The starting minibinder covered a patch of helix and strand on a Cyanophyceae acetyltransferase (a ribosomal protein N-acetylase), along with the target's C-terminal end. This surface mixed hydrophobic side chains with charged ones, many of them lysines.

Target: MIVIETPRLILRHLTWNDLDNLAALYADPQVMRFLGSTRTDEDTKQQLDGILDSYKKHGFGLWATIHKADNQFIGRCGLIALEIDDQPEIEIGYALHQRYWGQGLATEAARAIRDYGCLELGYNRLISLVDHDNIASQKVAMKNGLTYEKNITKWDKNLRVYVIYKTDLLTHDSKKAKDEL

Starting binder, 73 residues: MTDSEIVEAVIDEVFRQLEEKGKAPEEAIPIVRRPLRKYRNGELTVEEFADIVLELLAIYLSSDGDDDDAVGR

All structures and changes in binding were computed, and none was measured at the bench.

## Mutant 1

S to A at position 62 left predicted affinity unchanged. This loop residue hydrogen-bonded to target K139 through its backbone, which alanine did too. The starting design remained the running best.

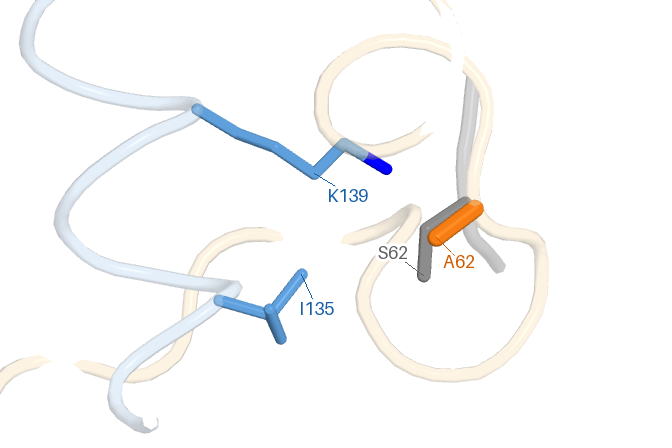
S to A at position 62 near target I135 and K139, with the old side chain gray, the new one orange and target residues blue. Only one of the repeated predictions is pictured each time, with dashes for its possible hydrogen bonds; the description keeps to bonds found in a majority of the models.

## Mutant 2

L to A at position 56 lowered predicted affinity and was dropped. In helix 3, leucine had rested against target M142 and Y148, whereas alanine only grazed M142. The lost hydrophobic packing probably outweighed a new salt bridge from binder R37 to target D168.

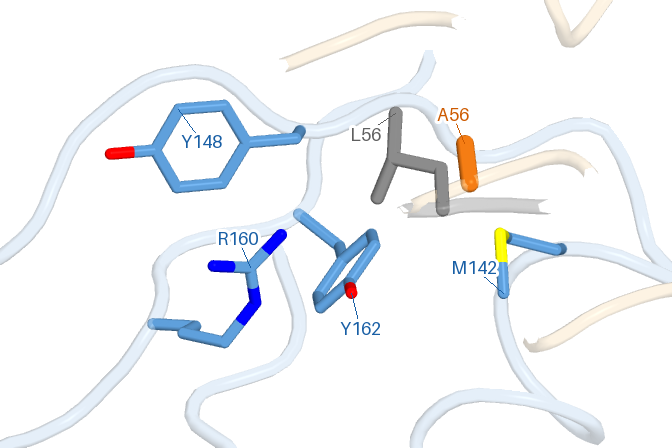
L to A at position 56, with target M142, Y148 and Y162.

## Mutant 3

D to G at position 68 was computed to be neutral and was not kept. The aspartate, in the binder's C-terminal tail, had only brushed target G102, Q103 and G104. Glycine made no lasting contact, but there was apparently little to lose.

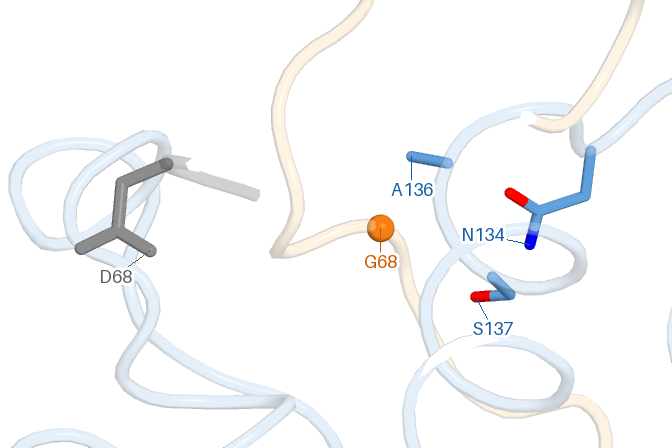
D to G at position 68, old binder overlaid on the new pose, near target N134, A136 and S137.

## Mutant 4

D to A at position 69 increased predicted affinity, giving a new running best. The aspartate had no stable partner, while alanine lay against target F34 and hydrogen-bonded to S137 through its backbone. Binder D68 now met target W101, and binder A70 met target L35 and A95. Removing a charge that is costly to bury may have let the tail settle onto this nonpolar surface.

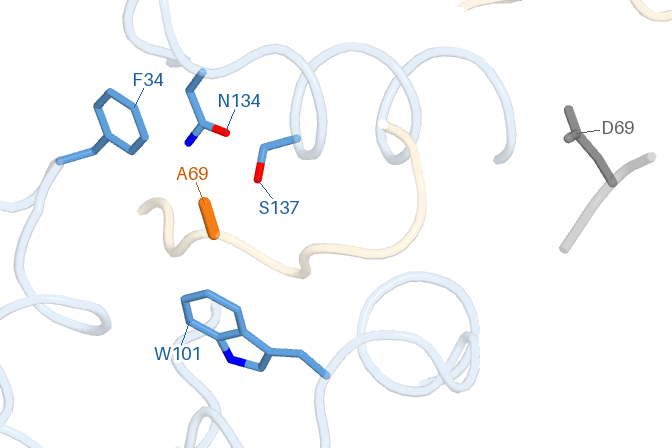
D to A at position 69, old binder overlaid on the new pose, near target F34, W101 and S137.

## Mutant 5

D to S at position 68 came out level in the prediction and was set aside. Serine still touched target W101 but lost A106, suggesting that neither the latter contact nor the charge was essential.

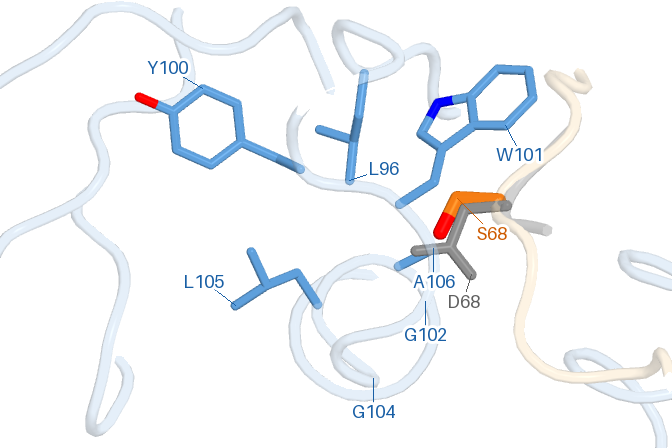
D to S at position 68, with target W101 and A106.

## Mutant 6

With R to P at position 34, predicted affinity held steady, and arginine stayed. In helix 2, it had contacted target T147 and V163 and formed a salt bridge with E149. Proline only skimmed target T147 and Y148. New contacts from binder I29, R33 and L36 to the target's C-terminal end may have compensated.

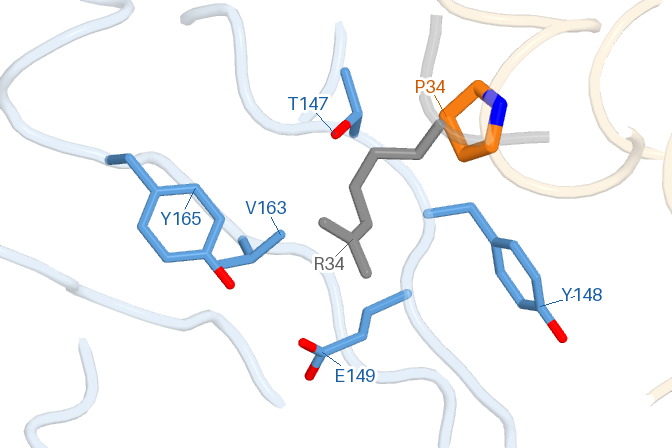
R to P at position 34, with target T147, Y148 and E149.

## Mutant 7

G to I at position 72 made little difference to predicted affinity and was not adopted. This tail position kept its backbone hydrogen bond to target R76, lost one to E91 and gained packing against G93. Binder D67 gained bonds to target T107 while binder A70 lost contacts, possibly an even trade.

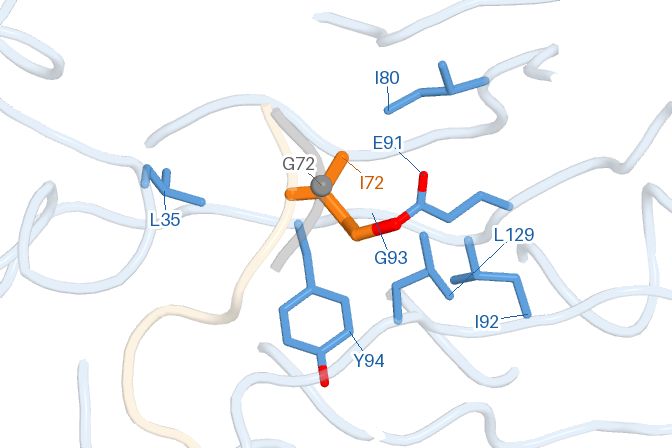
G to I at position 72, with target E91 and G93.

## Mutant 8

R to M at position 34, I to L at position 52 and E to N at position 55 together came out ahead in the prediction and were carried forward. Methionine gave up arginine's salt bridge to target E149 and leaned on Y148, an aromatic ring suited to nonpolar partners. Position 52 touched that tyrosine before and after. Asparagine replaced a salt bridge to target R160 with a hydrogen bond, and binder I59 reached target K139. Better coverage of the tyrosine may have helped, but no edit could be credited alone.

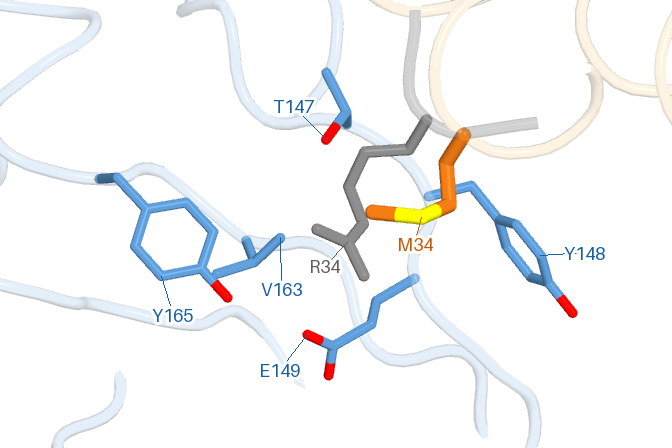
R to M at position 34, with target T147, Y148 and E149.

## Mutant 9

S to T at position 63 was neutral in the prediction, so the running best stood. Neither residue made sustained contact with the target from this loop position.

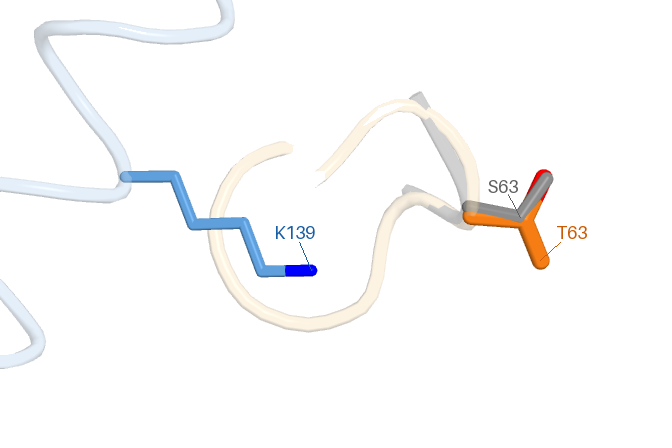
S to T at position 63, near target K139.

## Mutant 10

After A to F at position 69, predicted affinity was about the same, and alanine was retained. Phenylalanine preserved the contacts with target F34 and S137 and added target R33 and W101, while binder D64 paired with target K139. The site apparently had room for a ring without needing one.

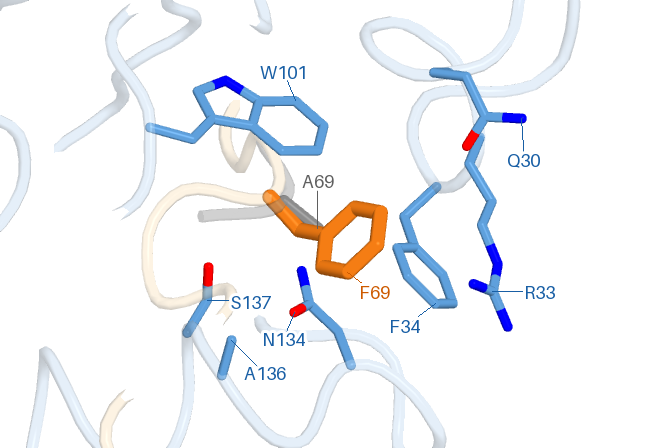
A to F at position 69, with target R33, F34, W101 and S137.

## Mutant 11

P to K at position 30 was computed to be favorable and joined the running best. Proline had touched target M142 and T147, and lysine kept only T147. Binder I31 took over packing against target M142 from binder L56 and I59, and binder I29 met target L181. Lysine formed no salt bridge, so the gain may have come from helix 2 adjusting once freed of proline's rigid backbone.

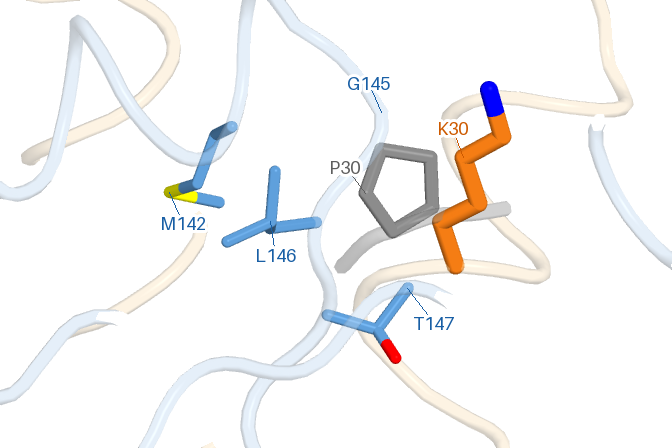
P to K at position 30, with target M142 and T147.

## Mutant 12

K to P at position 30, L to I at position 52 and S to A at position 62 together decreased predicted affinity and were discarded. Proline met target M142 and G145 in place of T147, and the recent gains at binder I29 and I31 disappeared. Positions 52 and 62 kept their partners. The previous mutant made proline the likeliest cause, though this combination did not isolate it.

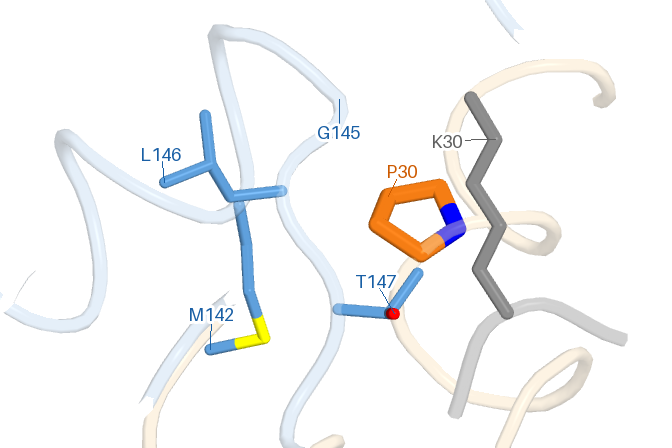
K to P at position 30, with target M142, G145 and T147.

## Mutant 13

G to Q at position 65 tied with the running best in the prediction and was left out. Glycine had lightly touched target A136, whereas glutamine lay against G102. Binder G72 also gained a backbone bond to target E91. The contacts did not explain the lack of benefit.

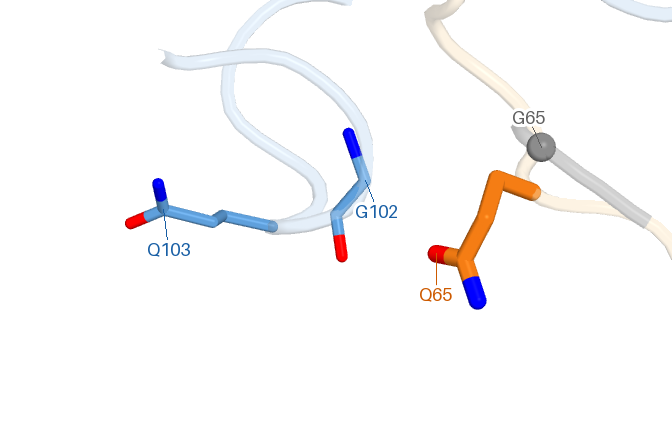
G to Q at position 65, with target G102 and Q103.

## Mutant 14

V to A at position 71 scarcely moved predicted affinity, and valine stayed. Alanine lost packing against target G93 and V130 but kept the backbone-to-backbone hydrogen bond with Y94 and added a backbone bond to R76. Main-chain pairing with this target strand may have mattered more than side-chain bulk.

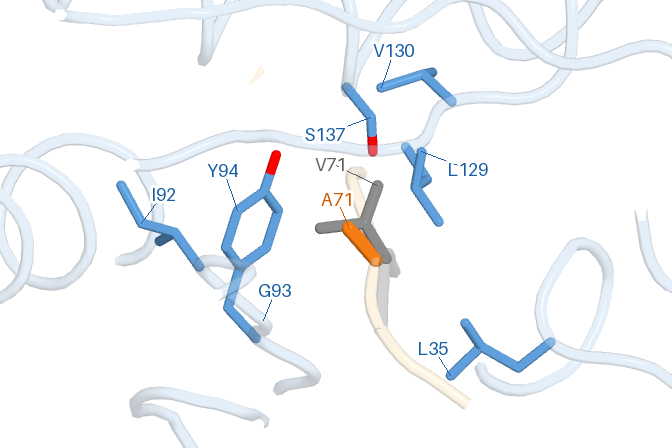
V to A at position 71, with target G93, Y94 and V130.

## Mutant 15

D to Q at position 66 gave similar predicted affinity and was not taken forward. Salt bridges to target K139 and K143 gave way to glancing contact with W101 and G102. They may have contributed little, or renewed packing of binder I59 against target M142 offset their loss.

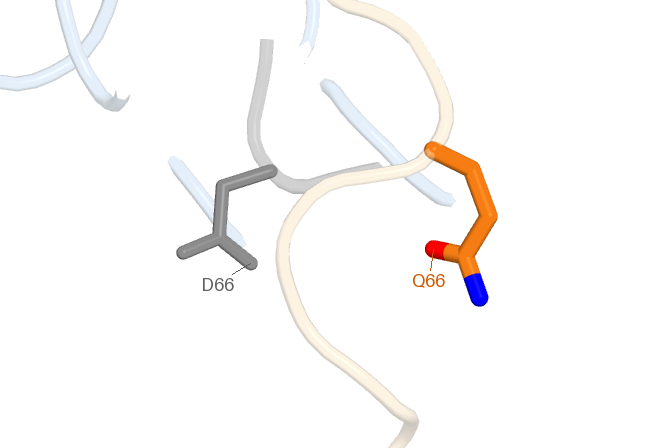
D to Q at position 66, old binder overlaid on the new pose, with no target residue close enough to draw.

## Final design

Mutant 11 was the best overall, with far higher predicted affinity than the start and a confidently modelled interface. Its edits had introduced K30, M34, L52, N55 and A69.

Final binder: MTDSEIVEAVIDEVFRQLEEKGKAPEEAIKIVRMPLRKYRNGELTVEEFADLVLNLLAIYLSSDGDDDAAVGR

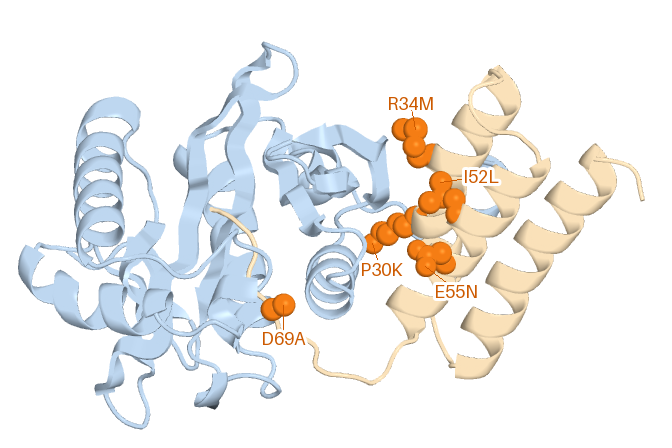
The final complex, target pale blue and binder pale orange, with side chains that differ from the start as orange spheres.

The predictions favored hydrophobic helical faces: binder M34, L52 and L56 around target Y148, and binder I31 and Y60 against target M142. They preferred leucine over alanine at position 56 and lysine over proline at position 30. Binder N55 offered target R160 a polar partner, though it was favored only as part of a set with M34 and L52.

In the binder's tail, the predictions favored a nonpolar residue, small or aromatic, at position 69, within a stretch held by backbone hydrogen bonds. Positions 62, 63, 65, 66, 68, 71 and 72 tolerated the edits tried without gaining from them. The choices to avoid, by these predictions, were alanine at 56, proline at 30 and aspartate at 69.